A helical minibinder against a bacterial DUF86 domain-containing protein

The target, a bacterial DUF86 domain-containing protein, has the sequence: MDTVILAEKLESLRRCIKRIEQKKPDNVDQLKQDIDLQDILVLNLTRAVQLSVDIGSHIVSHTDHAAPQTMGRVFTLLQEIGAISASTCHRLIKAVGFRNVAIHQYEVINWAIVYAVCERSIQDFRQFALEISRYAGL

The starting binder, 82 residues long, has the sequence: EELSEEELEILLALLKILRKMVDNGDYDFPSVLFVLELFSDYYPDLAEEFLEEFKEAEERGDEEGMVRVLKRFIERFEEEFQ

Co-folded model of the target and the binder:
């Protein structure tokens, strides 16, 4: 695996996490009333998921495993090779689910759901980044 | 057990996501996992057993079983909140 590429992707992920943390509203009503905030949070949450998948795909491509067919399979393979814990795997697969809802079913998106995801996901992505950094010797 | 109006609104929005998948026959299992986990945070008494059944089917690779759990969940939720 190319550790320079991996470090750059991890830094991009950390910037997304920081942006989410900086912009997280104090309550659901603030989020509902601010279109720019809505756009910033959804963009960075979905980008964080995509970056996590990209990081995992880079690592898995340097193994004997077949290329994963789904985003969720990426995290399952990372767990199998010992790159991430079972709990981190589960939480990132759940984050893929949110991203898929946000992109493909936006007409039913509820800002209370986005708000709840903001509160929970920051730590999930940080833990993922930590476990990957440790695995890669970064 | 008693849900605030806001909590009920969230759970109903989650149900719409699941119902759309069933109606279309177009299942995204990570999305189902996301929705069931979030549902269980707000209403564990209803959702937790279905979440466990869903995860067990997933571990077996039993996609038909996963769909059956999802459909039973939707029916049970509709009975509960009529």
């Amino acid at each position: 695996m190319d550790t320079v590429i991996l470090a750059e992707k991890l830094e991009s992920l950390r910037r997304c996490i920081k942006r989410i943390e900086q912009k997280k509203p104090d309550n659901v009503d603030q989020l509902k009333q601010d279109i720019d905030l809505q756009d910033i949070l959804v963009l960075n949450l979905t980008r964080a998921v995509q970056l996590s998948v990209d990081i995992g795909s880079h690592i898995v491509s340097h193994t004997d495993h077949a290329a994963p067919q789904t985003m969720g399979r990426v995290f399952t393979l990372l767990q199998e090779i010992g790159a991430i814990s079972a709990s981190t795997c589960h939480r990132l697969i759940k984050a893929v689910g949110f991203r898929n809802v946000a992109i493909h079913q936006y007409e039913v998106i509820n800002w209370a759901i986005v708000y709840a995801v903001c509160e929970r996901s920051i730590q999930d992505f940080r833990q993922f980044a930590l476990e990957i950094s440790r695995y890669a010797g970064l | 057990e008693e849900l605030s109006e806001e909590e009920l609104e969230i759970l109903l929005a989650l149900l719409k996501i699941l119902r759309k998948m069933v109606d279309n026959g177009d299942y995204d299992f990570p999305s189902v996992l996301f929705v069931l986990e979030l549902f269980s945070d707000y209403y564990p008494d209803l959702a937790e057993e279905f979440l466990e059944e869903f995860k067990e089917a997933e571990e077996r690779g039993d996609e038909e079983g996963m769909v059956r759990v999802l459909k039973r969940f939707i029916e049970r939720f509709e009975e509960e909140f009529q």

The site is a largely helical surface where the target's nonpolar I93, F98, V101, I113 and V117 lie among polar residues such as K94, N100, E107 and R120. The binder meets it with its first two helices and the loop between them. All structures here are predictions, and every verdict on binding is calculated from them rather than measured.

Round 1 makes the substitution L38W in the binder's second helix, where leucine rests against target I113. The change is predicted to be damaging, and the starting design remains the running best. No reliable bound arrangement emerges, perhaps because the broad indole ring needs more room than the leucine leaves.

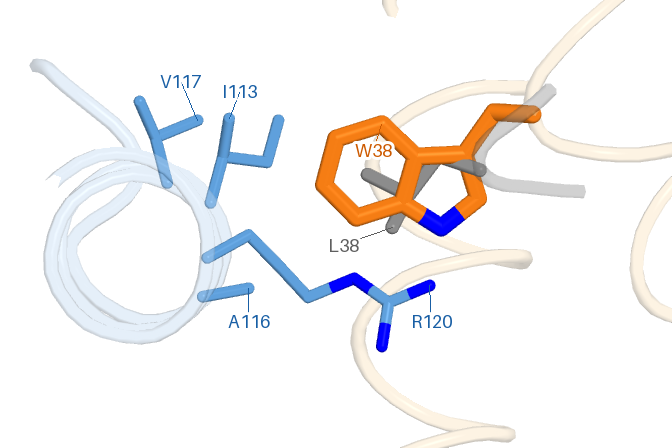
L38W is shown near target I113, A116, V117 and R120, with the old side chain gray, the new one orange and target residues blue. Here and below, any dashes link polar atoms that lie close in one sampled model; only those that persist from model to model count as bonds in the text.

Round 2 combines L33T, F34W and D41A along the same helix. Binder L33 touches target I93, F34 lies against target K94, G97, F98, I113 and V117, and D41 forms a salt bridge with target R120. Predicted binding is reduced. The binder's placement becomes uncertain, and the effects of added polarity, a larger ring and a lost charge cannot be separated.

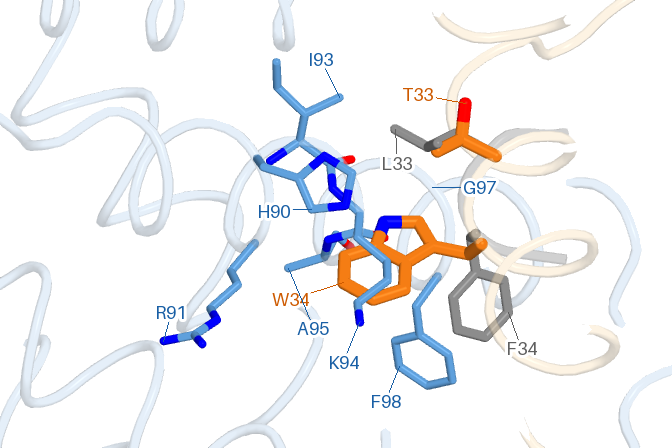
F34W and L33T are overlaid on the earlier design's pose, near target I93, K94, G97 and F98.

Round 3 tests F34W alone, enlarging the ring that faces target G97 and its neighbors. This is computed to be unfavorable, with no dependable model of the complex. Glycine leaves a shallow hollow on a helix, and this one may fit phenylalanine but not tryptophan.

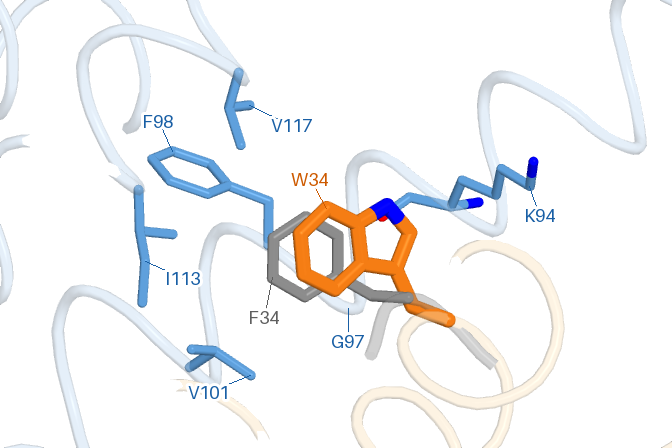
F34W is shown among target G97, F98, I113 and V117.

Round 4, F34A, removes the ring from that same patch. The result is a predicted loss, again without a trustworthy placement. Since both larger and smaller residues fare worse, phenylalanine probably supplies a close match in shape.

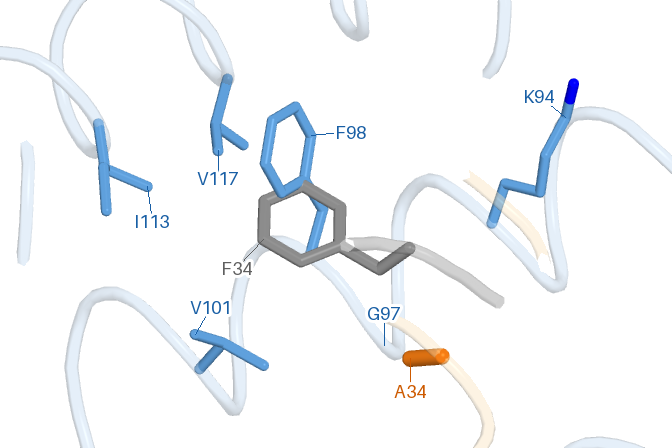
F34A is shown facing target G97, F98, I113 and V117.

Round 5 introduces E6L in the first helix, where glutamate only grazes target V28. The modelled interface improves greatly, and the variant becomes the running best. Leucine packs against target V28, A112 and Y115, probably covering a nonpolar patch where a carboxylate would be costly to bury. Nearby, binder E9 gains a salt bridge to target K32, and binder A13 meets target I113.

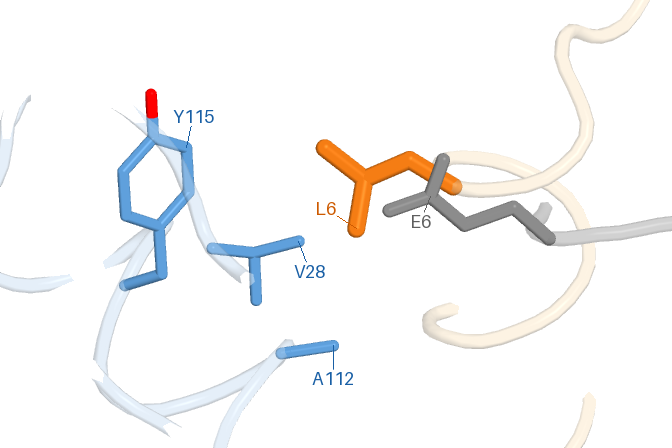
E6L is shown beside target V28, A112 and Y115.

Round 6 makes P30E near the start of the second helix, where proline touches target I93 and V96. The substitution is predicted to be advantageous and is carried forward. Glutamate keeps contact with target V96 while hydrogen bonding to target T70 and the backbone of G72. Its methylene groups apparently preserve the packing as its carboxylate reaches partners that proline cannot engage.

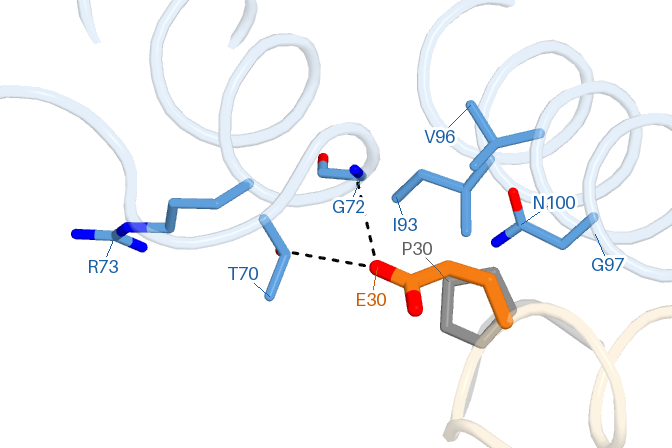
P30E is shown with target T70, G72, I93 and V96.

In round 7, M21R replaces a first-helix methionine that leans on target Q105. Predicted binding is sharply reduced. Arginine reaches target H104 and pairs with target E107, but binder K20 loses its own salt bridge to that glutamate, and the backbone of binder D26 loses its hydrogen bond to target Q105. The new ion pair seems to come at the expense of existing interactions.

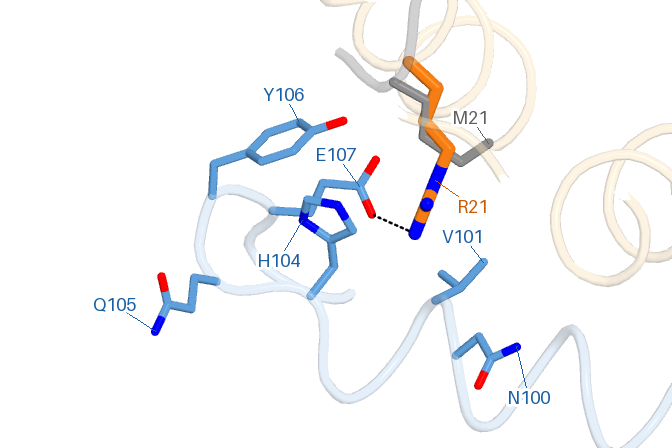
M21R is shown near target H104, Q105 and E107.

Round 8 tries S31I in the second helix, where serine now lightly brushes target G97, N100 and V101. A large predicted loss follows. Isoleucine contacts target V101, but the binder shifts and its L6 parts from target V28. The branched side chain may act as a wedge where the two proteins approach closely.

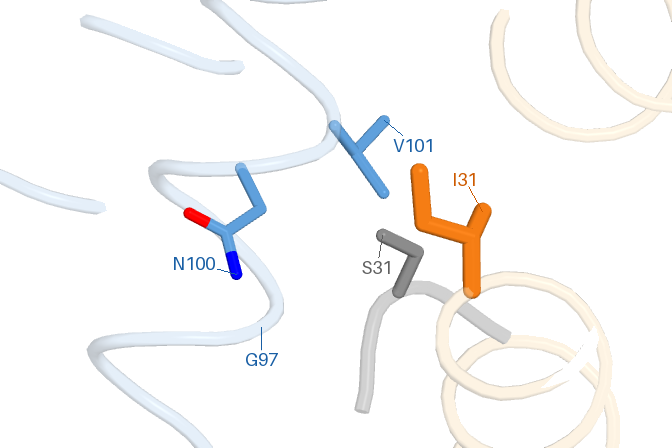
S31I is shown opposite target G97, N100 and V101.

Round 9, S31M, puts a flexible, unbranched chain in place of the same lightly touching serine. It is computed to be strongly unfavorable, and no convincing bound arrangement is found. Size, more than branching, is therefore the likely difficulty here.

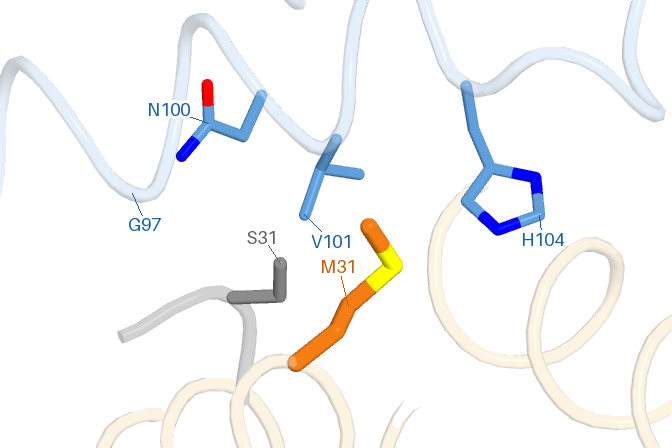
S31M is shown with target G97, N100, V101 and H104.

Round 10 makes E37S, removing a second-helix glutamate that hydrogen bonds to target H90 and forms a salt bridge with target K94. Predicted binding is essentially unchanged, and the running best stands. Serine keeps only the packing against that lysine. The lost polar interactions may be worth little because water competes for them.

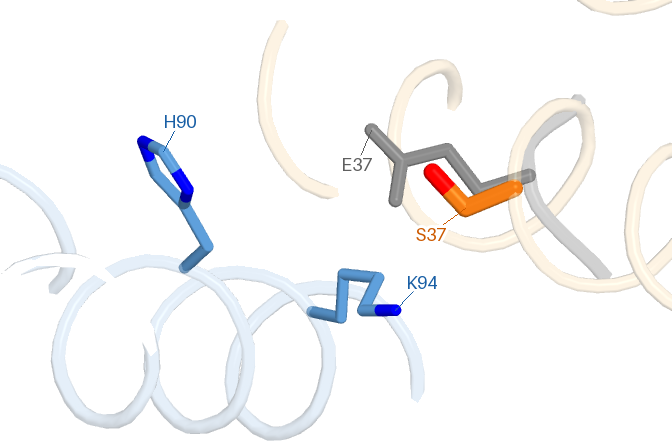
E37S is shown beside target H90 and K94.

Round 11 joins A13G and L33I to E37S. Binder A13 rests on target N110 and I113, L33 now scarcely reaches target I93, and E37 engages target H90 and K94. The combination yields a predicted gain, and all three substitutions enter the running best. Isoleucine packs against target I93, glycine makes only faint contact, and serine still touches target K94. Binder I17 also gains target I109, and binder F34 gains target K94 and V101, suggesting a closer seating of the helices. As E37S alone is neutral, the benefit probably involves one or both of the others.

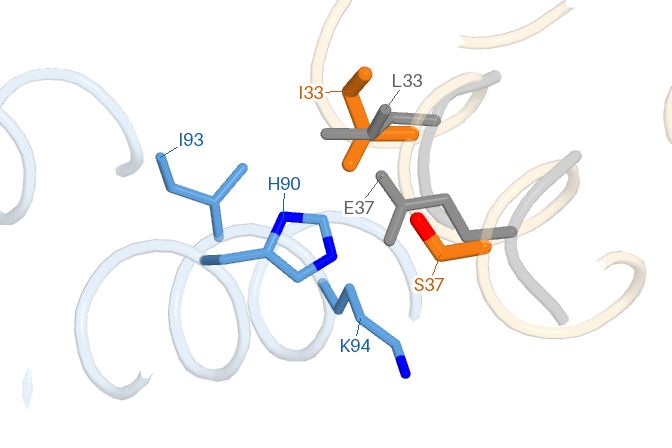
E37S and L33I are shown with target H90, I93 and K94.

Round 12 combines G13W, S31E and Y42H. Binder G13 skims target V108, N110 and I113, S31 sits close to target N100 and V101, and Y42 hydrogen bonds to target R120. The modelled interface deteriorates severely. Tryptophan spreads over the target loop from V108 to N110 and glutamate bonds to target H104, but histidine finds no lasting partner and binder L6 loses target Y115. Bulk at two close approaches may disturb the fit, although no single substitution can be blamed.

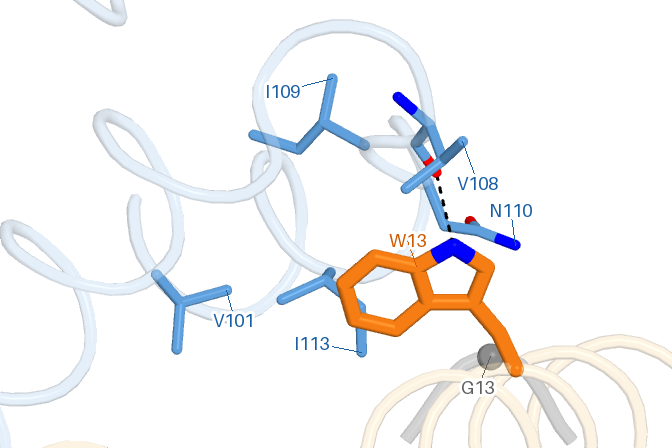
G13W is shown against target V108, I109, N110 and I113.

Round 13 brings together K16A, K20S and V35I. Both first-helix lysines lie against target V108, while the second-helix valine has no stable target contact. The set is predicted to be tolerated, but is not adopted. Neither shortened residue holds that packing, and isoleucine stays out of contact. Binder S20 gains a hydrogen bond to target Q105 as binder D26 loses one, possibly an even exchange.

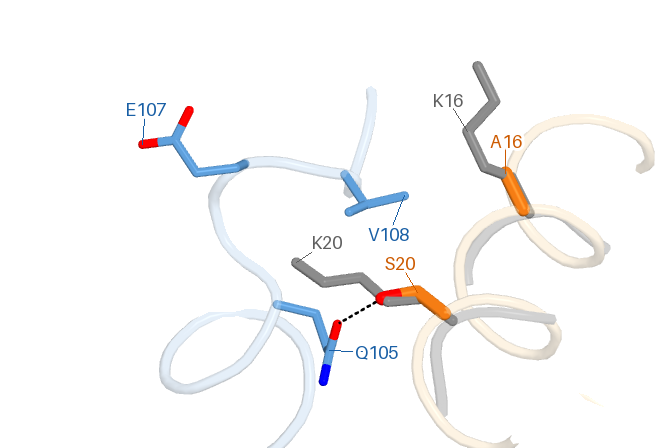
K20S and K16A are shown near target Q105, E107 and V108.

Round 14 makes K16F, I17V and E30M. Binder K16 touches target V108, I17 spans target V101, V108 and I109, and E30 bonds to target T70 and G72. Together they are computed to be unfavorable. Phenylalanine and valine each contact only target V108, while methionine lies on target I93 and V96 without the hydrogen bonds. Those missing bonds and the thinner packing at binder position 17 are both plausible causes.

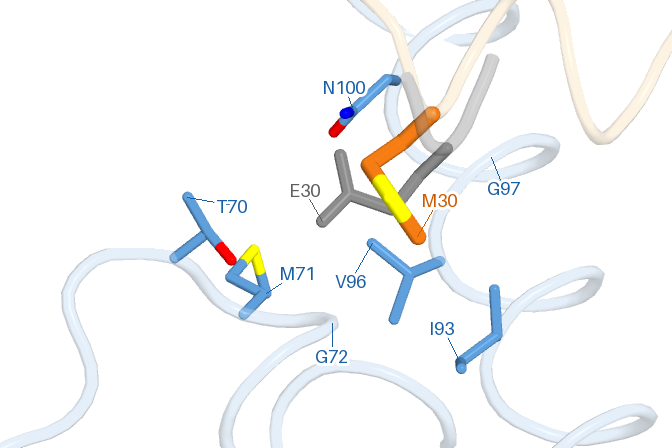
E30M is shown with target T70, G72, I93 and V96.

Round 15, D23E, lengthens a first-helix residue that has no persistent contact with the target. Predicted binding stays about the same, and aspartate is retained. Glutamate also finds no partner and carries the same charge, which likely explains the indifference.

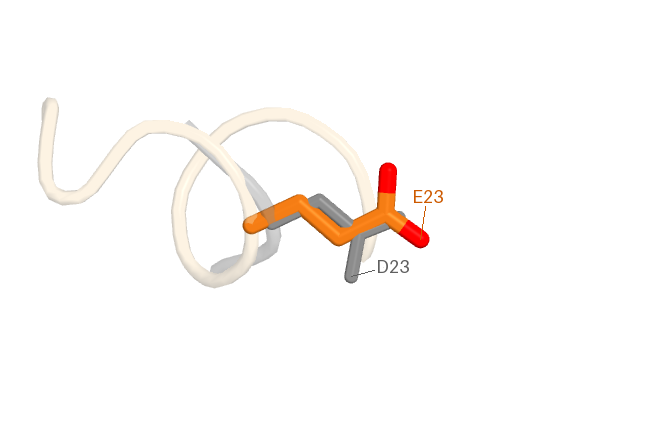
D23E is shown with no target residue close enough to draw.

Round 16 applies D45E to the third helix, at another aspartate clear of the target. The substitution is computed to be neutral and is not kept. The new residue makes no contact itself, and one appearing between binder L38 and target A116 brings no evident benefit.

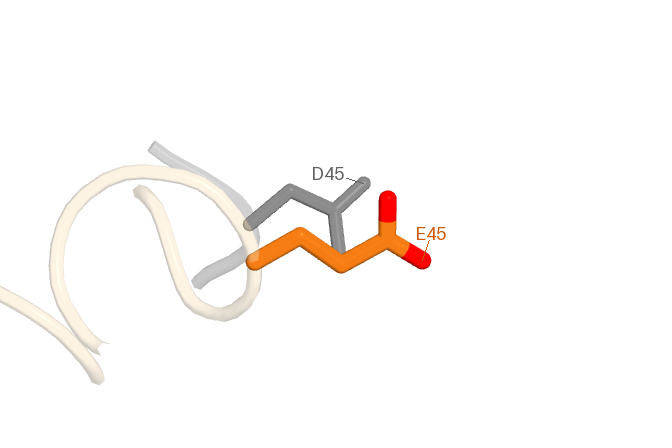
D45E is shown without any target residue in range.

Round 17 isolates K20S, shortening a lysine that rests on target V108. The modelled interface neither improves nor deteriorates appreciably, so lysine stays. Serine touches the same valine and hydrogen bonds to target Q105, suggesting that this loop accepts either a long or a short polar neighbor.

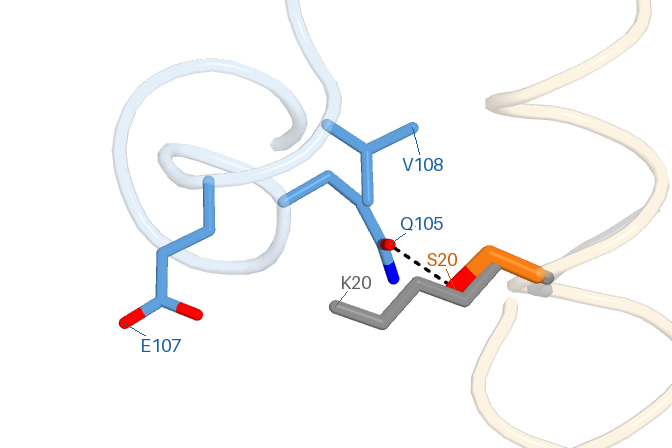
K20S is shown beside target Q105, E107 and V108.

Round 18 combines E9A, E30F and F34Y. Binder E9 pairs with target K32, E30 bonds to target T70 and G72, and F34 fills the patch around target G97. The trio is predicted to be highly damaging. Alanine contacts target N110 and W111 but cannot form the salt bridge, phenylalanine packs without the glutamate's hydrogen bonds, and tyrosine loses target V101, I113 and V117. Its hydroxyl may suit that nonpolar surface poorly, though the three effects are entangled.

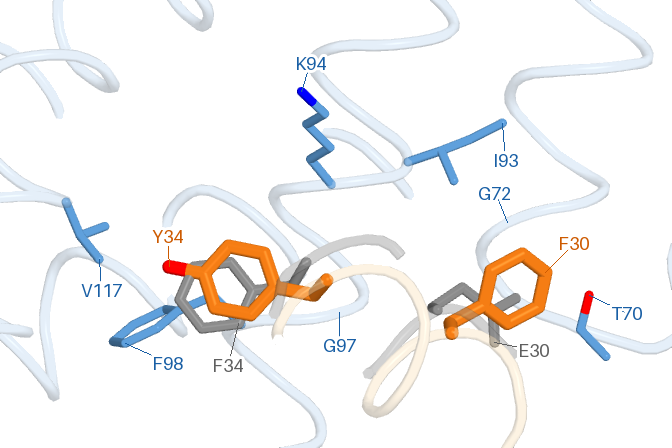
E30F and F34Y are shown with target T70, G72, I93, G97 and F98.

Round 19 makes E78Q in the fourth helix, where glutamate does not engage the target. Predicted binding is effectively unchanged, and the running best is kept. Glutamine is equally unengaged, so this charge probably matters little to recognition.

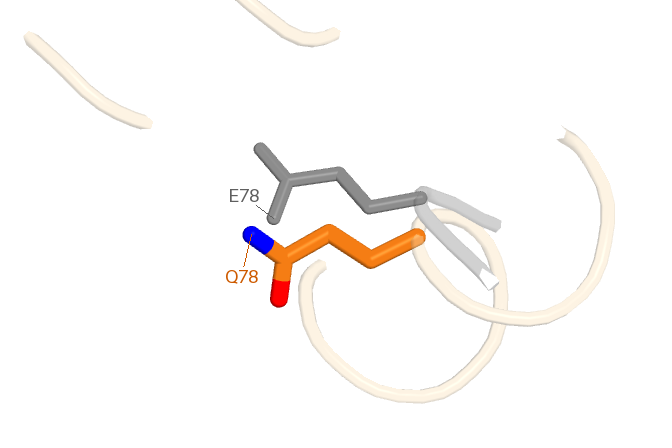
E78Q is shown with no target residue near enough to appear.

The best design overall comes from round 11 and carries E6L, A13G, P30E, L33I and E37S. Its interface is modelled with confidence, and its predicted binding is greatly improved over the start. Its sequence is: EELSELELEILLGLLKILRKMVDNGDYDFESVIFVLSLFSDYYPDLAEEFLEEFKEAEERGDEEGMVRVLKRFIERFEEEFQ

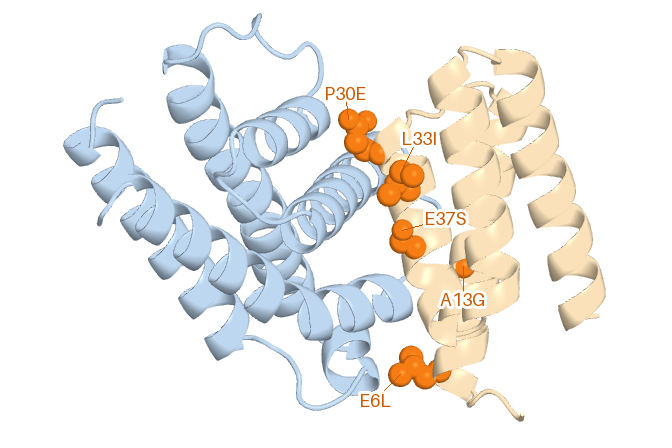
The whole final complex is shown with the target pale blue, the binder pale orange and the side chains that differ from the start as orange spheres.

The predictions favor a binder with closely fitted nonpolar side chains: phenylalanine at position 34 over target G97 and F98, and leucine at 6 against target V28, A112 and Y115. Leucine at 38 is preferred to tryptophan, and isoleucines at 17 and 33 have support only from combined substitutions. The clearest polar preference is glutamate at 30, bonding to target T70 and G72. The favored design also links binder E9 to target K32 and binder D41 and Y42 to target R120, though none of these is tested alone. Binder positions 20 and 37 accept serine.

The models favor keeping binder position 31 small, and probably 13 as well. They disfavor tryptophan or alanine at 34, arginine in place of methionine at 21, and, more generally, new contacts that displace those already holding the binder in position.